Side-chain changes in an antibody Fv designed against a SPOR domain

The target was a SPOR domain-containing protein from Rhodobacterales, possibly a single domain of it, with the sequence: PQTSSLDRPYIQIGIFSVEANANRTAQMMRDADLSPIVHEQSSSGRTFWRVVIGPAQTSAERNRMRETVRGLGFTDAYFVTN

The starting Fv, numbered sequentially along each chain, was: VH: DVQLQESGPSLVKPSQTLSLTCSVTGDSIIFNGSSWIRKFPGNRLEYMGYVDLDGDTSYNPSLKSRISITRDTSKNQYYLDLNSVTTEDTATYYCANVPLSYWGQGTLVTVSA VL: DIVLTQSPATLSVTPGNSVSLSCRASQSVSSDLHWYQQKSHESPRLLIKYASTRESGIPSRFRGRGRGTRFRLSINSVETEDFGMYFCQQSSSDLETFGGGTKLEIK

Folding the sequences together gives this model.
């Protein structure tokens, strides 16, 4: 396996229209010893915040991270490039 | 709710580029990436690739030399270009949003002289 | 590539009876295994995500189980609208892959 070159090494937790909700979600990830990043982005004139965790180094690590996130209630989390 | 619709030519000649458009409408999915999947005659499904909101891609290695997936965020459209097609590229092409909960209706593309 | 092997290839059943479909992965996919139904001339329809979670609107007669390399989809009391193709799909690796399908047909 390409342990250091996953194409999608991050897991997206959620997309939020309110920054405070993204920051609260990021704190939940930190409390679970995950490495959250909050991206402020715009698309079609709308500002949103994406919360992702990572990067993972291996598929096994990425799967474990997703299992943790699903256990916290984020059942739609999926793998993303950044 | 989200709706996806593929469009493009249904017939492409060998050696040419197959070009398809996925138009996405709906409440909230414009923030998610998009994938292309194709179904060959005989019911085999093949994941072709993915593009995220920032335009970064992840391609099936078997297609990497010939495939390009791009997007236009102002139009909520995603594009598939597959270069140098052969008759083996005849398939029904689907776009889907991630996770693969929403699929377009699919468009049959036949590659024939 | 992670290979998904579905069995049986074809399953004939009388409506009202229950069936179980198998999907086996060549390596662990944890719980990143999803099930789809596809009827003739239609798009695939997501039934079960992450091994056991039913997608919204999917009848409770569909149940998924499994983890690692062995997964099953059960359909209790098959109804006439359930006939068609069933595919498993893994999203554990960057290259997502599908199984070859099981055709569920009327006996």
């Amino acid at each position: 396996p390409q342990t250091s070159s996953l194409d999608r090494p991050y897991i997206q937790i959620g997309i939020f229209s309110v920054e405070a909700n993204a920051n609260r979600t990021a704190q939940m990830m930190r409390d679970a010893d995950l490495s959250p990043i909050v991206h402020e982005q715009s698309s079609s004139g709308r500002t949103f915040w994406r919360v992702v965790i990572g990067p993972a180094q291996t598929s096994a690590e990425r799967n474990r991270m997703r299992e943790t996130v699903r256990g916290l209630g984020f059942t739609d989390a999926y793998f993303v490039t950044n | 709710d989200v709706q996806l619709q593929e469009s493009g030519p249904s017939l492409v000649k060998p050696s040419q580029t197959l070009s398809l458009t996925c138009s996405v409408t709906g409440d909230s999915i414009i923030f998610n990436g998009s994938s292309w999947i194709r179904k060959f005659p005989g019911n085999r499904l093949e994941y072709m690739g993915y593009v995220d909101l920032d335009g970064d891609t992840s391609y099936n290695p078997s297609l990497k030399s010939r495939i390009s997936i791009t997007r236009d965020t102002s139009k909520n459209q995603y594009y598939l270009d597959l270069n140098s097609v052969t008759t083996e590229d005849t398939a029904t092409y689907y776009c889907a949003n991630v996770p693969l909960s929403y699929w377009g209706q699919g468009t049959l593309v036949t590659v024939s002289a | 590539d992670i290979v998904l092997t579905q069995s049986p290839a074809t399953l004939s059943v009388t409506p009202g009876n229950s069936v179980s479909l198998s999907c086996r992965a060549s390596q662990s996919v944890s719980s990143d295994l999803h099930w789809y139904q596809q009827k003739s001339h239609e798009s695939p329809r997501l039934l079960i995500k992450y091994a056991s979670t039913r997608e919204s609107g999917i009848p409770s007669r569909f149940r998924g189980r499994g983890r690692g390399t062995r997964f099953r989809l059960s359909i209790n009391s098959v109804e006439t609208e359930d006939f068609g193709m069933y595919f498993c799909q893994q999203s554990s690796s960057d290259l997502e892959t599908f199984g070859g399908g099981t055709k569920l047909e009327i006996k």

All structures and changes in binding described here were predicted by computation, and none was measured.

With the starting design as the reference, VL Asp94→Phe was predicted to bind worse. The aspartate, in CDR-L3, had formed a salt bridge with target Arg62 and hydrogen bonds to the backbone of target Asp7 and Arg8. The variant could not be placed reliably on the target, but a phenyl ring can make neither kind of side-chain bond, which probably accounted for the loss.

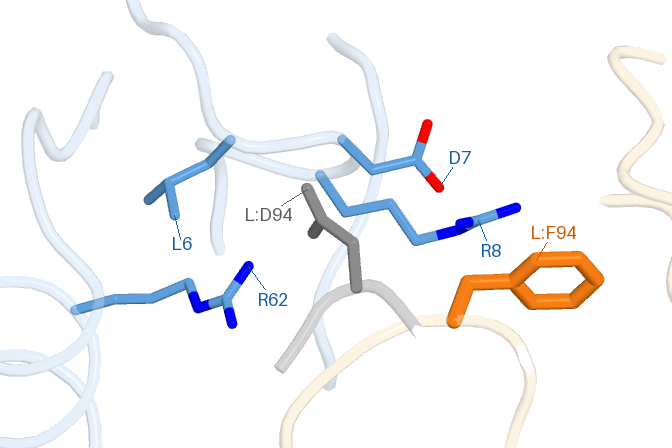
VL Asp94→Phe beside target Leu6, Asp7, Arg8 and Arg62, with the old side chain in gray, the new one in orange and target residues in blue. Each close-up shows one of several predicted models, with close polar atoms joined by dashes; the text goes by what most predictions agree on, which may be fewer bonds.

The paired changes VH Asp56→Phe and VL Lys49→Asn were predicted to be neutral. In CDR-H2, the phenylalanine kept the aspartate's contact with target Thr81 and rested against target Asn82 instead of hydrogen bonding to it. In the VL framework, the salt bridge from Lys49 to target Asp76 disappeared. Either these polar contacts contributed little or the two changes offset each other, and neither was kept.

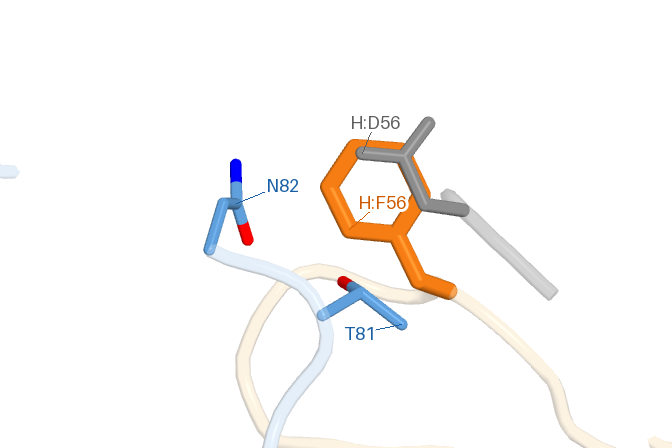
VH Asp56→Phe with target Thr81 and Asn82.

VH Leu53→Glu was expected to give a weaker binder. This CDR-H2 leucine had lain against the ring of target Phe48, and no dependable model of the new complex emerged. A carboxylate is costly to strip of water and a poor partner for an aromatic face, so the position appeared to suit a hydrophobic residue.

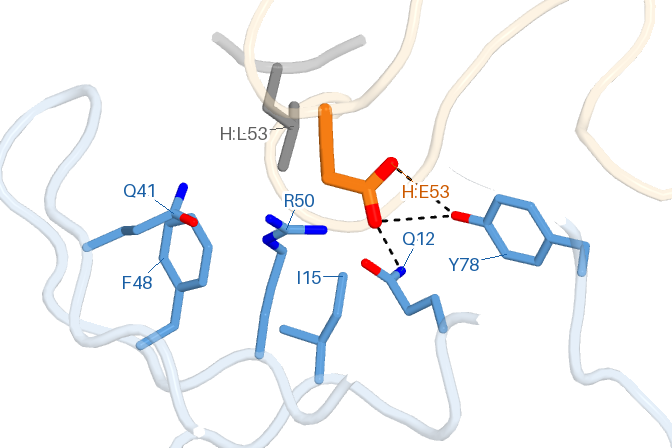
VH Leu53→Glu among target residues including Ile15, Phe48, Arg50 and Tyr78.

Predicted binding was essentially unchanged by VH Tyr59→Phe. The CDR-H2 tyrosine had only grazed target Asp7, and the phenylalanine made no persistent contact. Although some contacts shifted elsewhere, the hydroxyl seemed to matter little, and the reference stayed as it was.

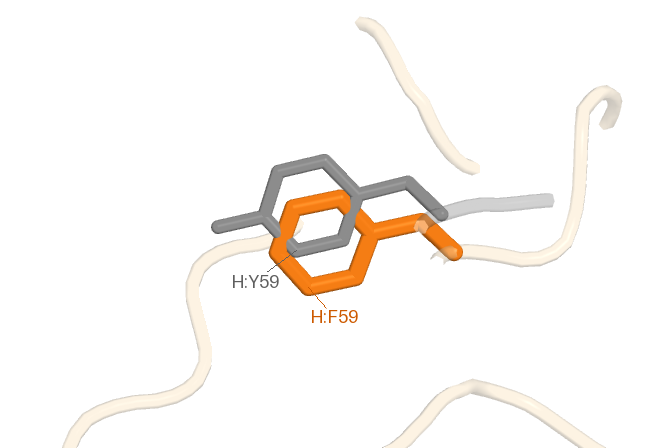
VH Tyr59→Phe, with no target residue near enough to be drawn.

With VL Asp32→Glu, the modelled interface improved greatly. The CDR-L1 aspartate had formed a salt bridge with Arg66, on a helix of the target; glutamate preserved it and also lay against target Asn63. The extra methylene probably let the same charge sit more comfortably along the helix. Elsewhere, VL Ser30 gained a hydrogen bond to target Asn63 and VH Asp54 a salt bridge with target Arg50, while the bridge from VL Lys49 to target Asp76 was among the contacts lost. This variant became the reference.

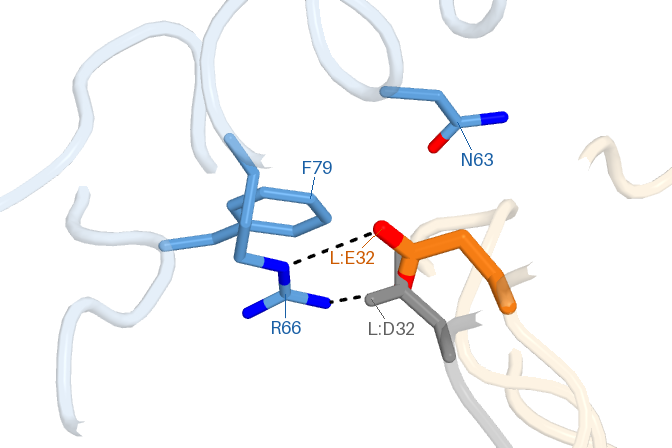
VL Asp32→Glu with target Asn63, Arg66 and Phe79.

VL Asp94→Arg was predicted to bind far worse. In the reference, the aspartate formed salt bridges with both Arg8 and Arg62 of the target, despite lying near the like-charged target Asp7. The variant's binding mode was uncertain, but a long, positive side chain between these arginines would presumably have turned attraction into repulsion.

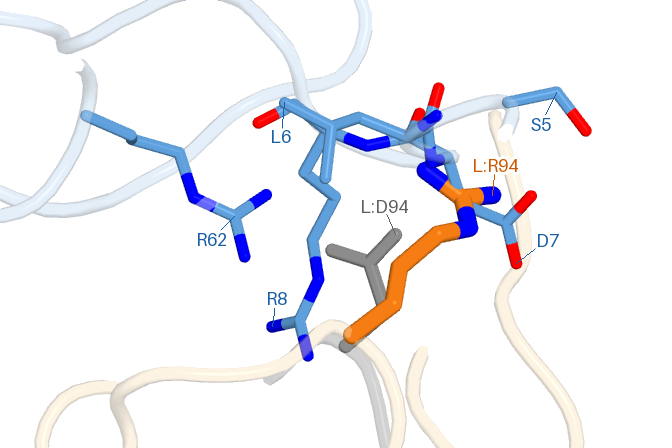
VL Asp94→Arg, laid onto the earlier design's pose, with target Ser5, Leu6, Asp7, Arg8 and Arg62.

Shortening an acid in CDR-L3, VL Glu96→Asp, was predicted to be deleterious. Both side chains made only marginal contact with target Arg8, so the contacts did not explain the result. Glutamate was retained.

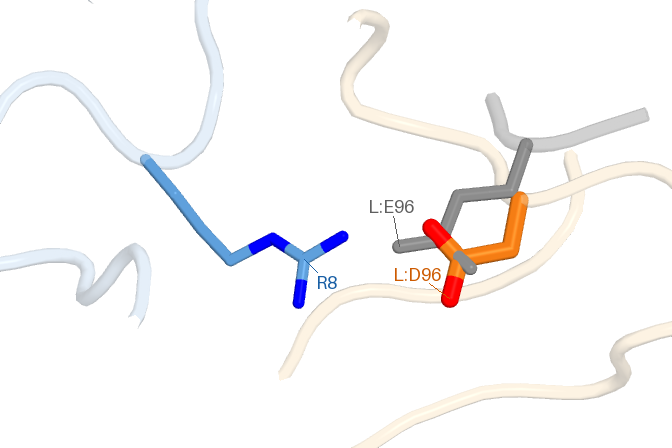
VL Glu96→Asp with target Arg8.

The modelled interface deteriorated sharply when VH Ser58→Ala was combined with VL Ser91→Gly. In CDR-H2, Ser58 had brushed target Asp7 and Arg8, and alanine made no lasting contact. In CDR-L3, Ser91 had hydrogen bonded to target Arg66 through its side chain, whereas glycine could do so only through its backbone. Removal of that hydroxyl and a more flexible loop were plausible causes, although the two changes could not be separated. New contacts from VL Ser31 and Glu32 to target Arg70 did not compensate.

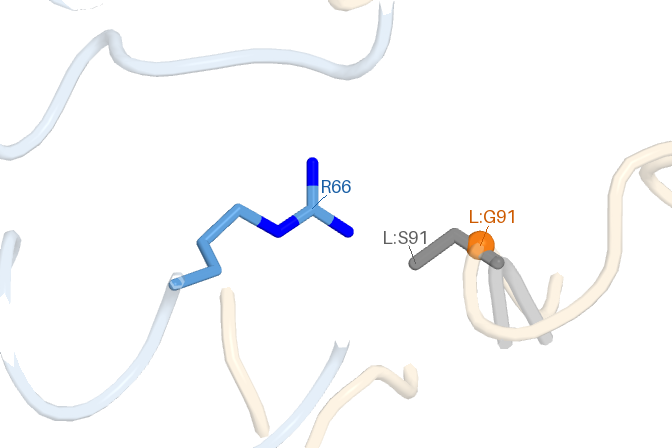
VL Ser91→Gly with target Arg66.

For VL Asp94→Glu, predicted binding was much weaker. Glutamate kept hydrogen bonds to the backbone of target Asp7 and Arg8 and the salt bridge with target Arg62, and it reached target Leu6, but the salt bridge with target Arg8 was lost. Negative charge alone therefore seemed insufficient. The lengthening that had suited VL position 32 probably displaced a carboxylate that was already well positioned here.

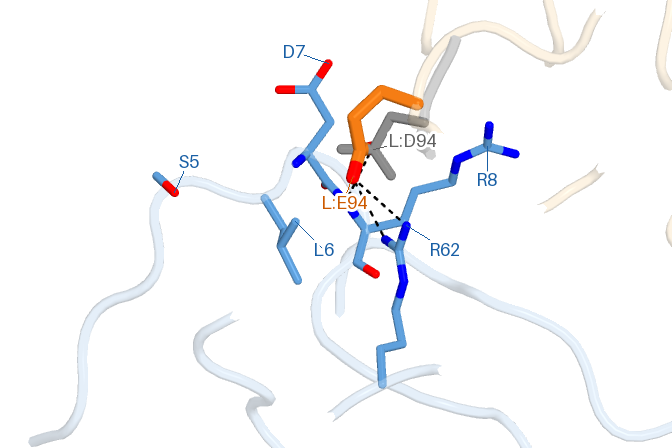
VL Asp94→Glu with target Ser5, Leu6, Asp7, Arg8 and Arg62.

The variant carrying VH Ser58→Tyr was expected to be a stronger binder. Where serine had scarcely reached target Asp7 and Arg8, tyrosine lay against both. A flat ring with a polar tip can cover the aliphatic part of such side chains while tolerating their charges, and the added surface was the likely source of the gain. The change was carried forward in a new reference.

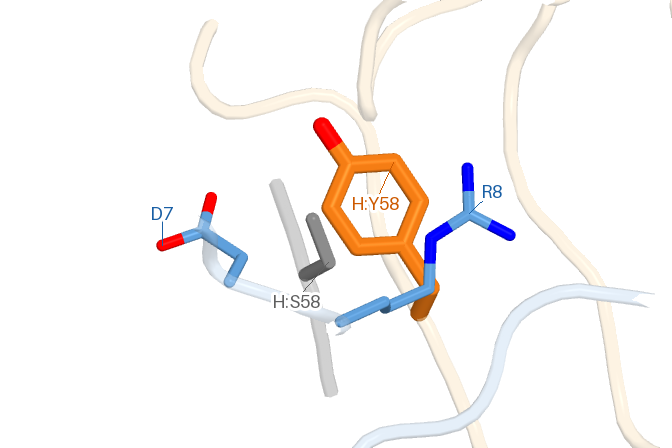
VH Ser58→Tyr with target Asp7 and Arg8.

Together, VH Asn32→Ser and VH Tyr50→Asn left predicted binding about the same. The CDR-H1 serine lost the contact that asparagine had made with target Tyr78. In CDR-H2, Tyr50 had rested on target Arg8 and hydrogen bonded to the backbone of target Phe79, while asparagine kept only a faint contact with the arginine. These losses may have been balanced by new contacts from VH Phe31 to target Ile15 and Phe48, and from VH Leu53 to target Arg50. The pair was not adopted.

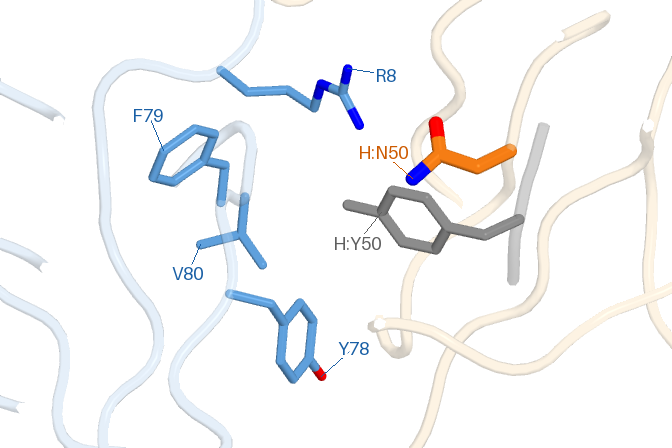
VH Tyr50→Asn with target Arg8, Tyr78, Phe79 and Val80.

The combination of VH Pro99→Arg and VL Tyr50→Glu was predicted to be strongly deleterious. In CDR-H3, arginine formed a salt bridge with target Asp76 but lost the proline's contact with target Tyr78. In CDR-L2, glutamate stayed against target Arg70, as tyrosine had, and added a salt bridge to it. However, the Fv shifted on the target, parting VH Asp52 from target Tyr78 and VH Tyr50 from the backbone of target Phe79. The new charge pairs apparently did not repay the disturbed fit, though neither change could be singled out.

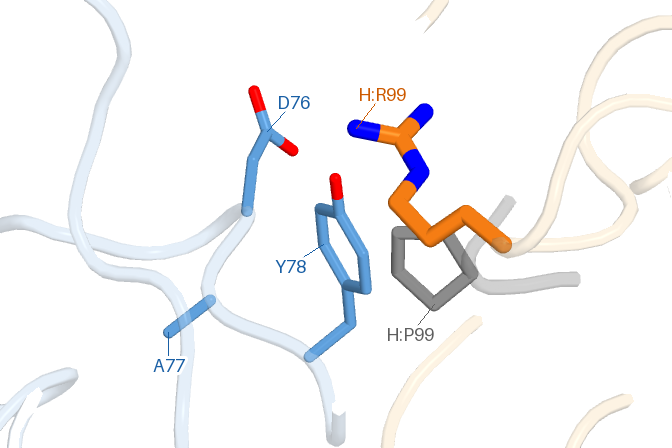
VH Pro99→Arg with target Asp76, Ala77 and Tyr78.

A variant with VL Thr53→Val and VL Ser93→Lys was predicted to bind worse. Before and after, position 53 in CDR-L2 only skimmed target Arg70, and position 93 in CDR-L3 only skimmed target Arg8, Ser59 and Arg62. The contacts thus offered no explanation, although a lysine near these arginines may have been electrostatically unfavorable.

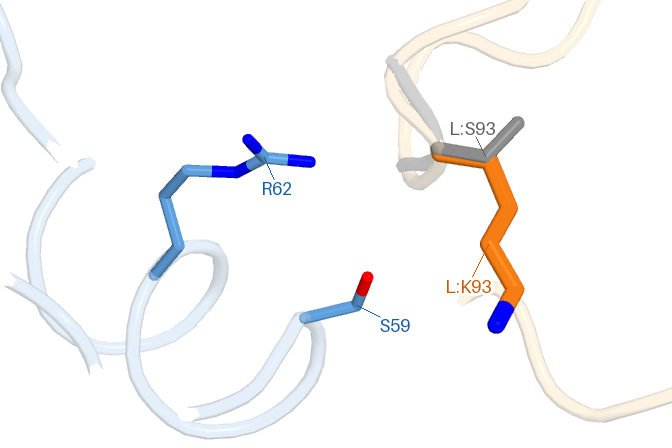
VL Ser93→Lys with target Ser59 and Arg62.

VL Ser91→Asp weakened predicted binding. The backbone hydrogen bond to target Arg66 survived, and the serine's side-chain hydrogen bond to that residue became a salt bridge, but VL Ser30 lost its hydrogen bond to target Asn63. Since VL Glu32 already paired with that arginine, another carboxylate may have cost more in desolvation and repulsion than it returned.

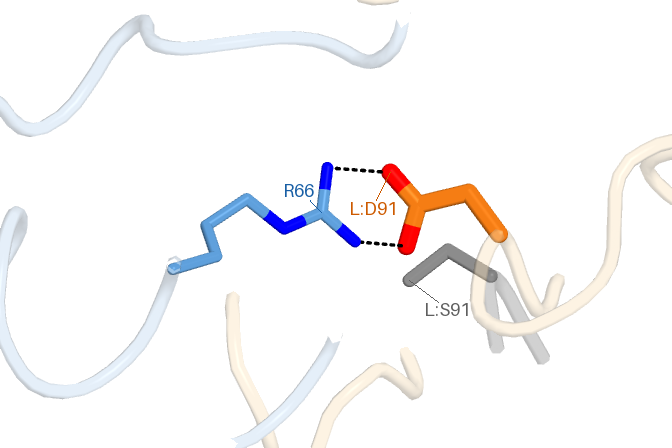
VL Ser91→Asp with target Arg66.

With VL Asp94→Asn, the Fv was expected to be a far weaker binder. Asparagine has nearly the shape of aspartate but cannot form its salt bridges with target Arg8 and Arg62, and the variant had no well-defined position on the target. Taken with the phenylalanine, arginine and glutamate variants, this suggested that the site required both a negative charge and a short side chain.

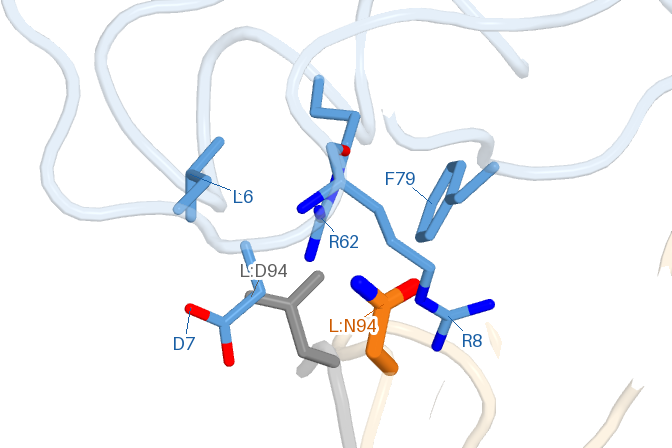
VL Asp94→Asn, laid onto the earlier design's pose, with target Leu6, Asp7, Arg8, Arg62 and Phe79.

Predicted binding was stronger with VH Phe31→Tyr and VH Pro99→Leu. In CDR-H1, the phenylalanine had made no consistent contact in the reference, whereas tyrosine settled against target Ile15 and Phe48. In CDR-H3, leucine preserved the proline's contacts with target Asp76 and Tyr78. VH Ile30 also came to rest on target Ser43 and Arg46, and VH Leu53 on target Arg50, while VH Asn32 left target Tyr78. Fuller coverage of the target's strands probably explained the gain, but the share of each change was unknown. Both entered the reference.

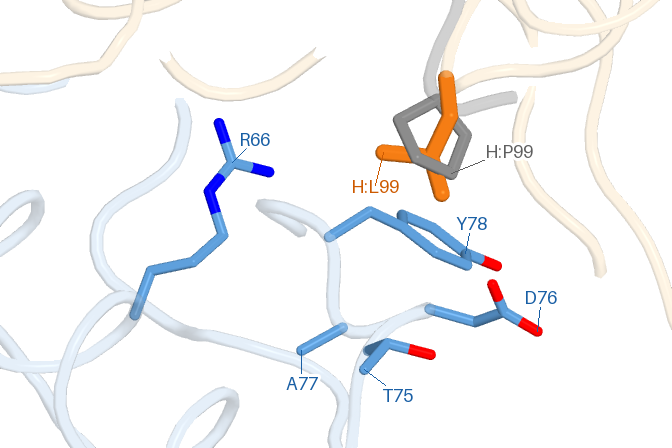
VH Pro99→Leu with target Arg66, Thr75, Asp76, Ala77 and Tyr78.

VH Tyr58→His made no appreciable difference to predicted binding. Histidine stayed against target Asp7 and added a hydrogen bond to it, but gave up the tyrosine's contact with target Arg8, which now formed a salt bridge with VL Glu96. Either polar ring seemed able to serve here, and tyrosine remained.

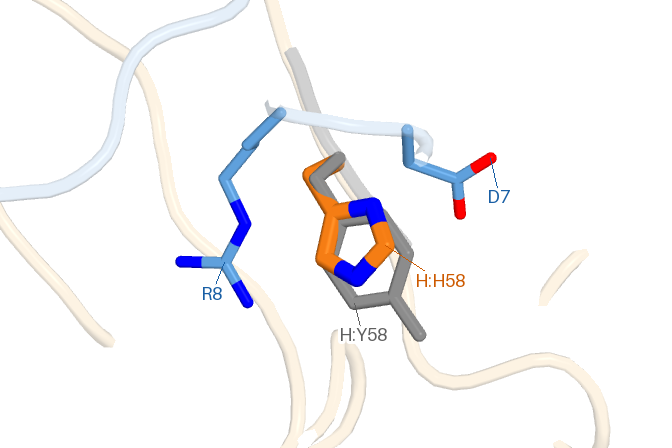
VH Tyr58→His with target Asp7 and Arg8.

On introducing VL Ser92→His, the modelled interface deteriorated markedly. The CDR-L3 histidine kept the serine's backbone hydrogen bond to target Arg62 and its side-chain hydrogen bond to target Asn63, and added contacts with target Ser59. However, the backbone hydrogen bond from VL Ser91 to target Arg66 was lost, as were the close contact of VL Ser30 with target Asn63 and the hydrogen bond from VH Asp52 to target Tyr78. The larger ring may have disturbed the seating of the loops against the helix.

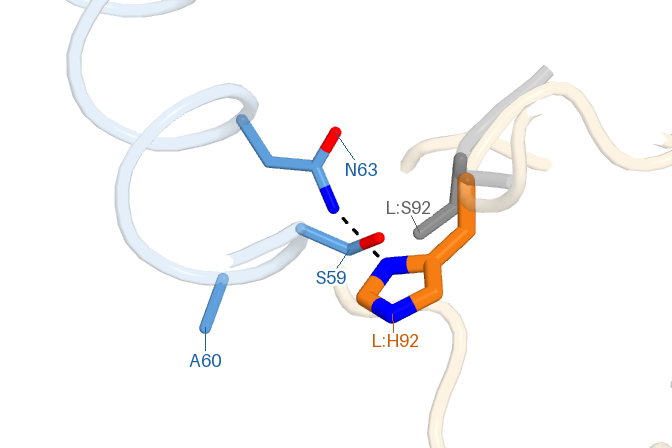
VL Ser92→His with target Ser59, Ala60 and Asn63.

The best design overall carried VL Asp32→Glu, VH Ser58→Tyr, VH Phe31→Tyr and VH Pro99→Leu. It was predicted to bind far better than the starting Fv, with a confidently modelled interface, and its sequence was: VH: DVQLQESGPSLVKPSQTLSLTCSVTGDSIIYNGSSWIRKFPGNRLEYMGYVDLDGDTYYNPSLKSRISITRDTSKNQYYLDLNSVTTEDTATYYCANVLLSYWGQGTLVTVSA VL: DIVLTQSPATLSVTPGNSVSLSCRASQSVSSELHWYQQKSHESPRLLIKYASTRESGIPSRFRGRGRGTRFRLSINSVETEDFGMYFCQQSSSDLETFGGGTKLEIK

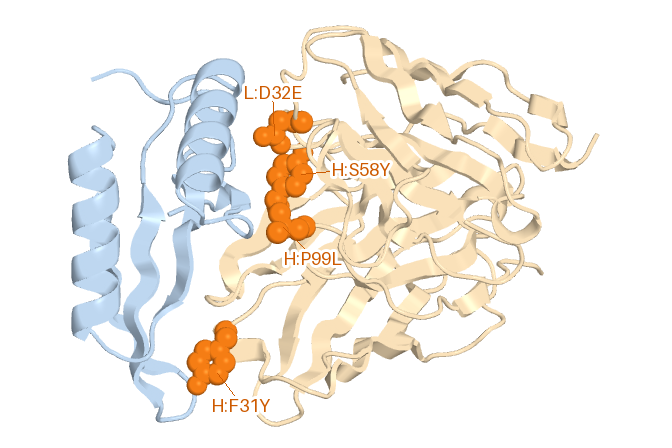
The whole final complex, with the target in pale blue, the Fv in pale orange and side chains that differ from the start as orange spheres.

On the arginine-rich side of this target, the predictions favored acids of exactly the right reach: aspartate at VL 94 for target Arg8, Arg62 and the nearby loop backbone, and glutamate at VL 32 for target Arg66 and Asn63. Glutamate was also preferred to aspartate at VL 96. Against the target's helix, they favored small hydroxyl-bearing residues at VL 91 and 92, hydrogen bonded to target Arg66 and Asn63 respectively.

On the VH side, the predictions favored hydrophobic and aromatic coverage: leucine at VH 53 against target Phe48, a polar ring such as tyrosine or histidine at VH 58 against the target's Asp7–Arg8 loop, and, as a pair, tyrosine at VH 31 on target Ile15 and Phe48 with leucine at VH 99 on target Asp76 and Tyr78. They disfavored every tested replacement of VL Asp94, an acid at VH 53 or VL 91, the bulk of histidine at VL 92, and new salt bridges gained at the expense of the existing fit.